Designing a minibinder for a Nanoarchaeota chorismate mutase domain-containing protein

How can a small protein cover a patch of oily and aromatic side chains while accommodating the charged groups around it? That is the problem posed by this helical site on a chorismate mutase domain-containing protein from Nanoarchaeota, where leucine, isoleucine, phenylalanine and tyrosine lie among lysines and other polar residues.

Target sequence: MKSIKDIKDKILKHDKKVNEQEIEILNNIKGEIERFKEKLNEIMDYIKYLEDFNIYEIYKKPRLKEEEIEILYNLYMKYRELSESFSNLYEKILRYYKTVKREII

Starting binder sequence: KSSSSSSSEKKEVLLIAFSIVYSELNEDNDNDEAIEAYELLKELSEKSDDEDEIFNLMLPFFIAAYSGDKELIKKVKSSIEKISKKLS

In silico complex, binder last:
Amino acid sequence: MKSIKDIKDKILKHDKKVNEQEIEILNNIKGEIERFKEKLNEIMDYIKYLEDFNIYEIYKKPRLKEEEIEILYNLYMKYRELSESFSNLYEKILRYYKTVKREII
Amino acid sequence: KSSSSSSSEKKEVLLIAFSIVYSELNEDNDNDEAIEAYELLKELSEKSDDEDEIFNLMLPFFIAAYSGDKELIKKVKSSIEKISKKLS
Repeated sequence: MKSIKDIKDKILKHDKKVNEQEIEILNNIKGEIERFKEKLNEIMDYIKYLEDFNIYEIYKKPRLKEEEIEILYNLYMKYRELSESFSNLYEKILRYYKTVKREII
Repeated sequence: KSSSSSSSEKKEVLLIAFSIVYSELNEDNDNDEAIEAYELLKELSEKSDDEDEIFNLMLPFFIAAYSGDKELIKKVKSSIEKISKKLS
């Protein structure tokens, strides 16, 4: 049985048996989860650093200062890093999903 | 043996990834707005066949939920509701 819940449980809890074939794949997924958390912390730290700005309102202004343009660019770059990290996690989970679904023996 | 993939398979994997990250980031559930936004986004993910749209909502949701900023969470929830109503 290869339900979504079963796959999620193996990734999050390791509450069931994890054979040797799965260990490397699951460790790679765990590594990508930690990387995503790192990227999330980076963007959150930057947002907290910008506490004096209403950053979700900056883009609505008809004219932006050079400093505000740099802020939007930096936010965009950090967001792209977060997006790439999630995509990597997704690809690793997709690989695991296909491995579980293609169990031949 | 098989090398085929499908959009249904990709959507299932997207939902798995979304659920895993949410579980890792949110150990407390005392923020009702975040819980509601998560459930709406999960429901939208099941209905929508636009994976990029779902992906572009997930990241702002994770940022808002992880921040604990209730105003950001409300804004993200409102965005999800808007898109969900268009699909209904």

All structures and binding effects described here come from computation rather than measurement. The binder meets the target mainly through helices 1 and 3. Every mutation is in the binder, and each mutant is compared with the baseline, the best design up to that point.

What does S6E do? S6 lies in the loop before helix 1 and has no lasting contact with the target.

Result: Predicted binding is essentially unchanged, and the baseline stays. E6 finds no steady partner either, so its charge probably remains in water.

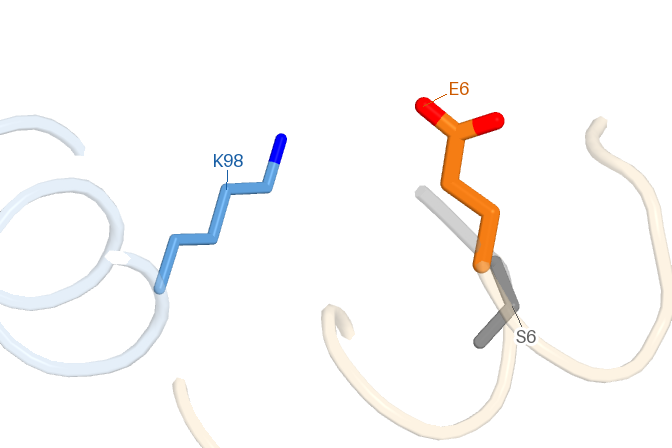
S6E near target K98, with the old side chain in gray, the new one in orange and the target in blue. Dashes in these pictures mark polar contacts in a single prediction; a bond that most other predictions lack is treated as absent in the text.

How does S19T+I63R fare? In helix 1, S19 rests against target K8 and hydrogen-bonds to it. In helix 3, I63 sits among target L40, I43, Y79 and L82.

Result: The modelled interaction gets much weaker, and the pair is dropped. T19 still touches target K8 but loses the hydrogen bond, while R63 trades the isoleucine's partners for target I47. A charged group is probably a poor match for that hydrophobic cluster, although the effects of the two mutations are not separated.

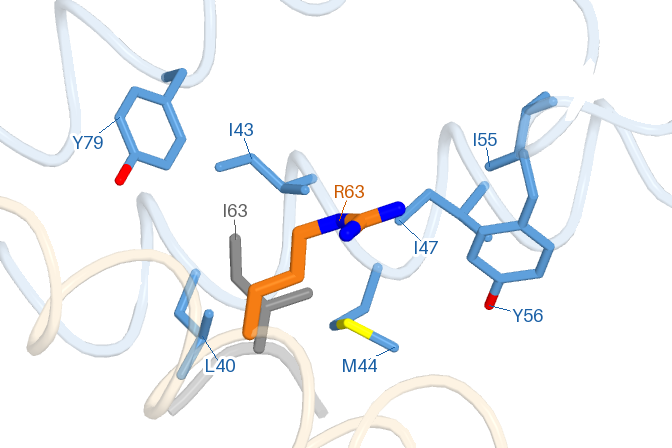
I63R with target L40, I43, I47 and Y79 among the surrounding residues.

What follows from S3D+L25Y? S3 is a loop residue with no steady partner, and L25 in helix 1 leans on target L40.

Result: The predicted effect is negative, so neither mutation is kept. Neither D3 nor Y25 holds a target contact, and binder F62 loses target F86 while gaining target L40. The bulkier tyrosine may fit poorly where leucine sat, but it is not tested alone.

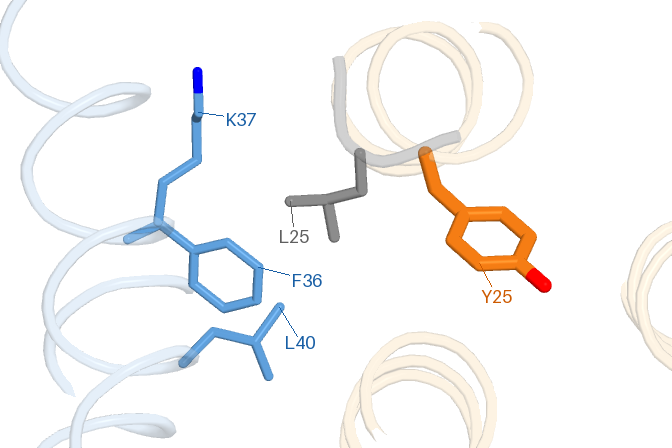
L25Y beside target F36, K37 and L40.

What happens when E12K reverses a charge in helix 1? E12 lies against target I4 and Y97 and hydrogen-bonds to that tyrosine.

Result: This mutation is predicted to weaken binding and is set aside. K12 only grazes target I104, and the hydrogen bond from binder S19 to target K8 also disappears. Glutamate can accept a hydrogen bond from a tyrosine hydroxyl whereas charged lysine cannot, which may explain the loss.

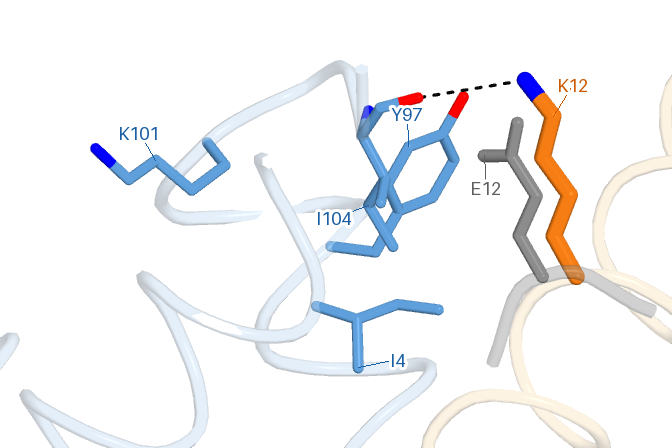
E12K with target I4, Y97, K101 and I104.

How does V13F+F55L compare? V13 in helix 1 is surrounded by target Y90, I93, L94 and Y97, while F55 in helix 3 meets target S83 and F86.

Result: The predicted effect is strongly negative, and the baseline stands. The binder can no longer be placed reliably on the target, so its new contacts are unknown. Phenylalanine could be too large for position 13, and leucine could cover target F86 less well, but neither can be singled out.

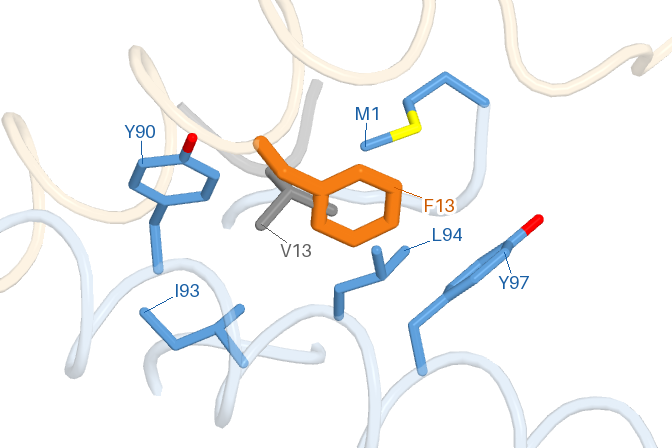
V13F among target M1, Y90, I93, L94 and Y97.

What is the effect of S2K+K75I? S2, in the opening loop, has no regular target contact, and K75 in helix 4 just brushes target Y56.

Result: The modelled interaction is about as strong as before, and the pair is not adopted. Neither K2 nor I75 engages the target steadily, which suggests that both lie outside the working interface.

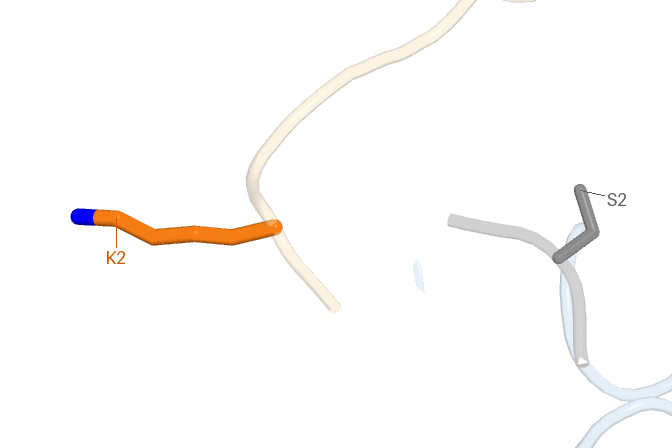
S2K, with the old binder laid onto the new pose and no target residue near enough to draw.

What does I63S do? It puts a small polar side chain in place of the helix 3 isoleucine that contacts target L40, I43, Y79 and L82.

Result: Predicted binding weakens sharply, so isoleucine stays. S63 forms a hydrogen bond to target Y79 but gives up the hydrophobic packing. That bond, even with another gained between binder S5 and target K98, apparently cannot replace the buried nonpolar surface. The earlier mutant containing I63R fits the same reading.

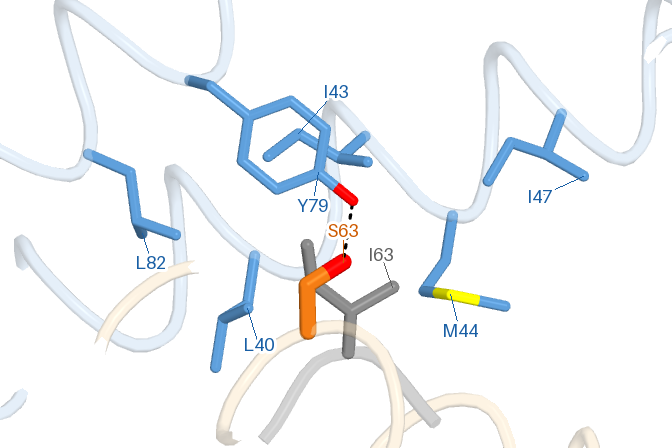
I63S with target L40, I43, M44, I47, Y79 and L82.

How does S23E+Y66A fare? S23 in helix 1 makes only glancing contact with target K8 and L12. Y66 in helix 3 lies across target L40, N41 and M44, with a hydrogen bond to N41.

Result: The modelled interaction gets stronger, and this mutant becomes the baseline. E23 forms a salt bridge with target K8 and rests on target L12. A66 still touches target L40 and M44, though it loses N41. The new charge pair is a plausible source of the gain, but removing the bulky ring may also help, and the two cannot be credited separately.

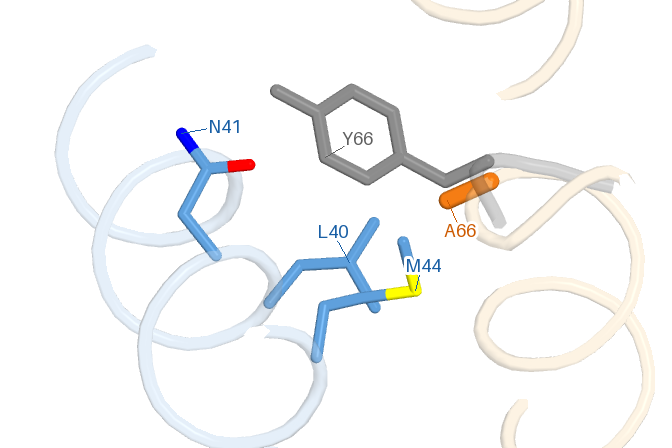
Y66A next to target L40, N41 and M44.

What comes of F55M+M58Q in helix 3? F55 touches target S83 and F86, and M58 also lies against target F86.

Result: The pair is predicted to weaken binding and is not carried forward. M55 retains only target F86, which Q58 scarcely reaches. Binder V21 also loses that ring, and the backbone hydrogen bond between binder K10 and target Y90 goes. Thinner hydrophobic cover over target F86 is a likely cause.

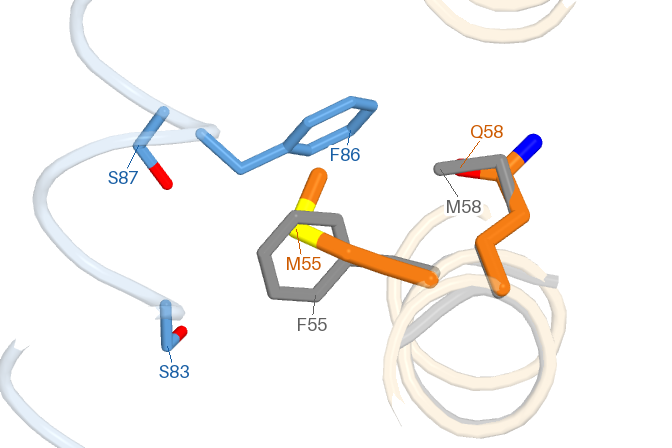
F55M+M58Q with target S83, F86 and S87.

And what about M58Q alone? F55 stays in place while the methionine against target F86 becomes a polar residue of similar length.

Result: The predicted effect is negative, and M58 is retained. Q58 does pack against target F86 here, but the backbone hydrogen bond between binder K10 and target Y90 is again missing. An amide is probably a poorer partner for this ring than methionine. M58Q could therefore account for the previous loss, leaving the effect of F55M uncertain.

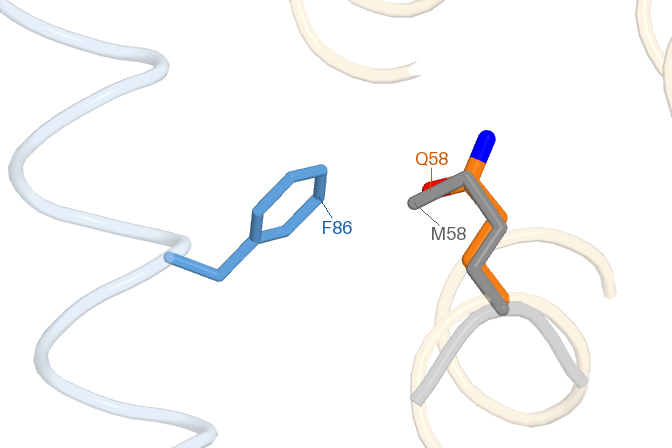
M58Q beside target F86.

What does E12P do? Proline replaces the helix 1 glutamate that touches target I4 and Y97 and hydrogen-bonds to the latter.

Result: The modelled interaction gets weaker, so E12 remains. P12 keeps contact with target Y97 but has neither the hydrogen bond nor the contact with target I4. Proline may also disturb the helix, although the loss of those same interactions with lysine suggests that the glutamate itself matters.

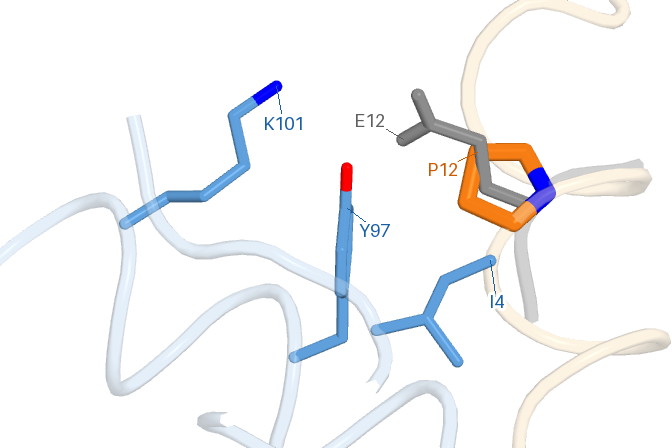
E12P with target I4, Y97 and K101.

How does F62M compare with the baseline? F62 extends from helix 3 to meet the rings of target F36 and F86.

Result: Binding is predicted to weaken, and the mutation is discarded. M62 loses both rings and only skims target L40. Being hydrophobic seems insufficient here, as a broad, rigid ring probably spans the two phenylalanines better than a flexible chain.

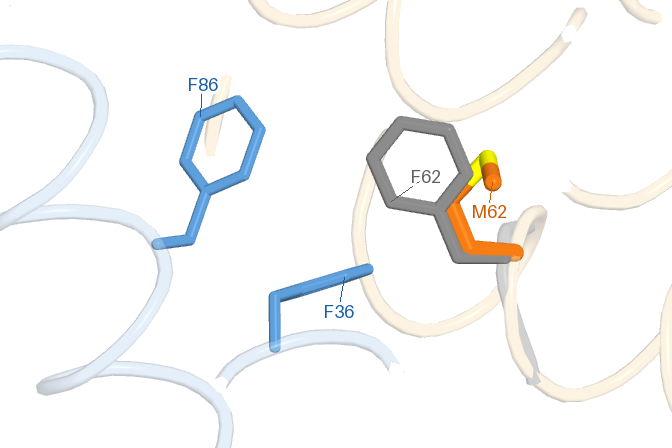
F62M with target F36 and F86.

What happens with D32E? It lengthens an acidic side chain in helix 2 that has no persistent target contact.

Result: The predicted effect is neutral, and the baseline is unchanged. E32 likewise finds no steady partner, as might be expected for a conservative change away from the interface.

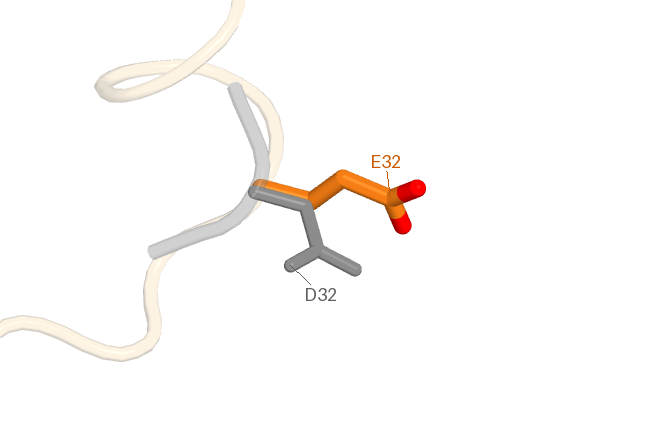
D32E, with no target residue close enough to be shown.

What does E9D do? It shortens an acidic side chain in helix 1 that rests on target Y97.

Result: Predicted binding stays about level, so E9 is kept. D9 maintains the contact with target Y97 and adds a hydrogen bond to it, along with a salt bridge to target K101. The contacts do not explain the lack of gain, though exposed polar bonds often add little because they compete with water.

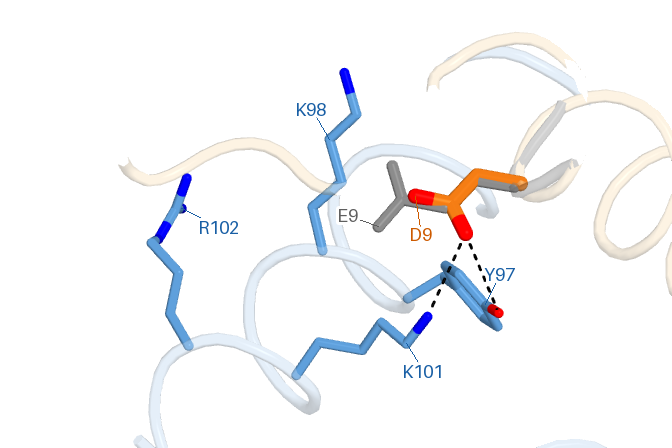
E9D near target Y97, K98, K101 and R102.

How does E9Q+V21I fare? Both positions are in helix 1, where E9 touches target Y97 and V21 touches target F36 and F86.

Result: The modelled interaction hardly changes, and the pair is left out. Q9 still lies on target Y97, while I21 keeps target F36 and exchanges F86 for L89. Both positions appear to tolerate similar side chains, although opposing effects could be cancelling.

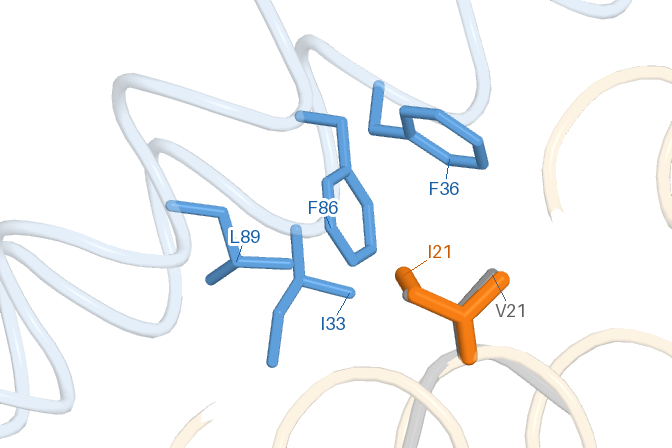
V21I among target I33, F36, F86 and L89.

What is the effect of V13A? It trims the helix 1 valine that contacts target Y90, I93, L94 and Y97.

Result: The mutation is predicted to strengthen binding and joins the baseline. A13 keeps target Y90, I93 and L94 but no longer reaches Y97. Elsewhere, binder S5 gains target L94 and binder F55 gains target S87, while binder E23 loses target L12. Alanine favors helices, and its small size may let the binder settle more comfortably. A tight space would also fit the outcome of V13F+F55L, though that mutant does not isolate position 13.

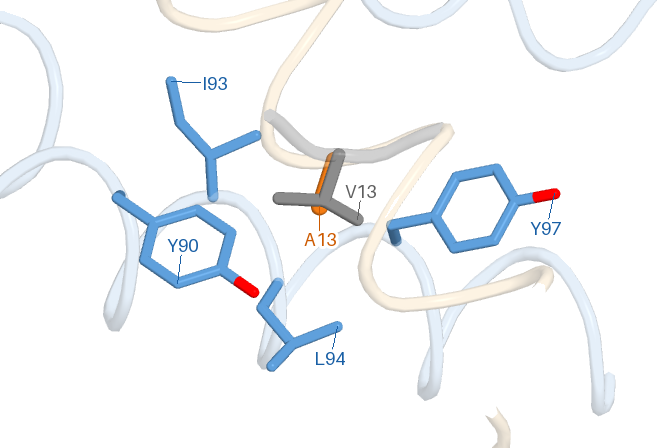
V13A with target Y90, I93, L94 and Y97.

The best design overall is V13A+S23E+Y66A. It is predicted to bind much more strongly than the starting design, and its interface is modelled with confidence.

Final binder sequence: KSSSSSSSEKKEALLIAFSIVYEELNEDNDNDEAIEAYELLKELSEKSDDEDEIFNLMLPFFIAAASGDKELIKKVKSSIEKISKKLS

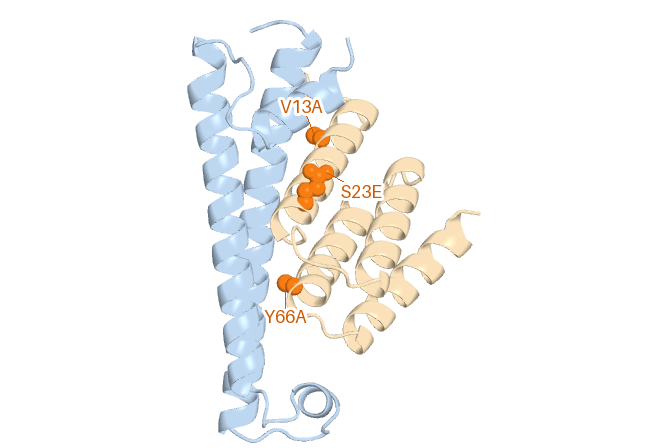
The whole final complex, with the target in pale blue, the binder in pale orange and the side chains that differ from the start as orange spheres.

For this target, the predictions favor a hydrophobic core with well-matched shapes. On binder helix 3, that means isoleucine at 63 against target I43, Y79 and L82, an aromatic ring at 62 against target F36 and F86, and methionine at 58 on target F86. Binder F55, V21 and L25 extend this surface, though they are only changed in pairs. Binder L14, I16, A17, I20 and L59 also make nonpolar contacts, but their preferences are untested.

On helix 1, the predictions favor a small residue at 13 and a glutamate at 12 that can hydrogen-bond to target Y97. Glutamate at 23, facing target K8, is favored in combination with alanine at 66 on helix 3. The changes to avoid are polar or charged residues in the core, loss of the ring at 62, lysine or proline at 12, and possibly large aromatic residues at 13 and 25. Mutations at positions with no steady target contact are expected to offer little.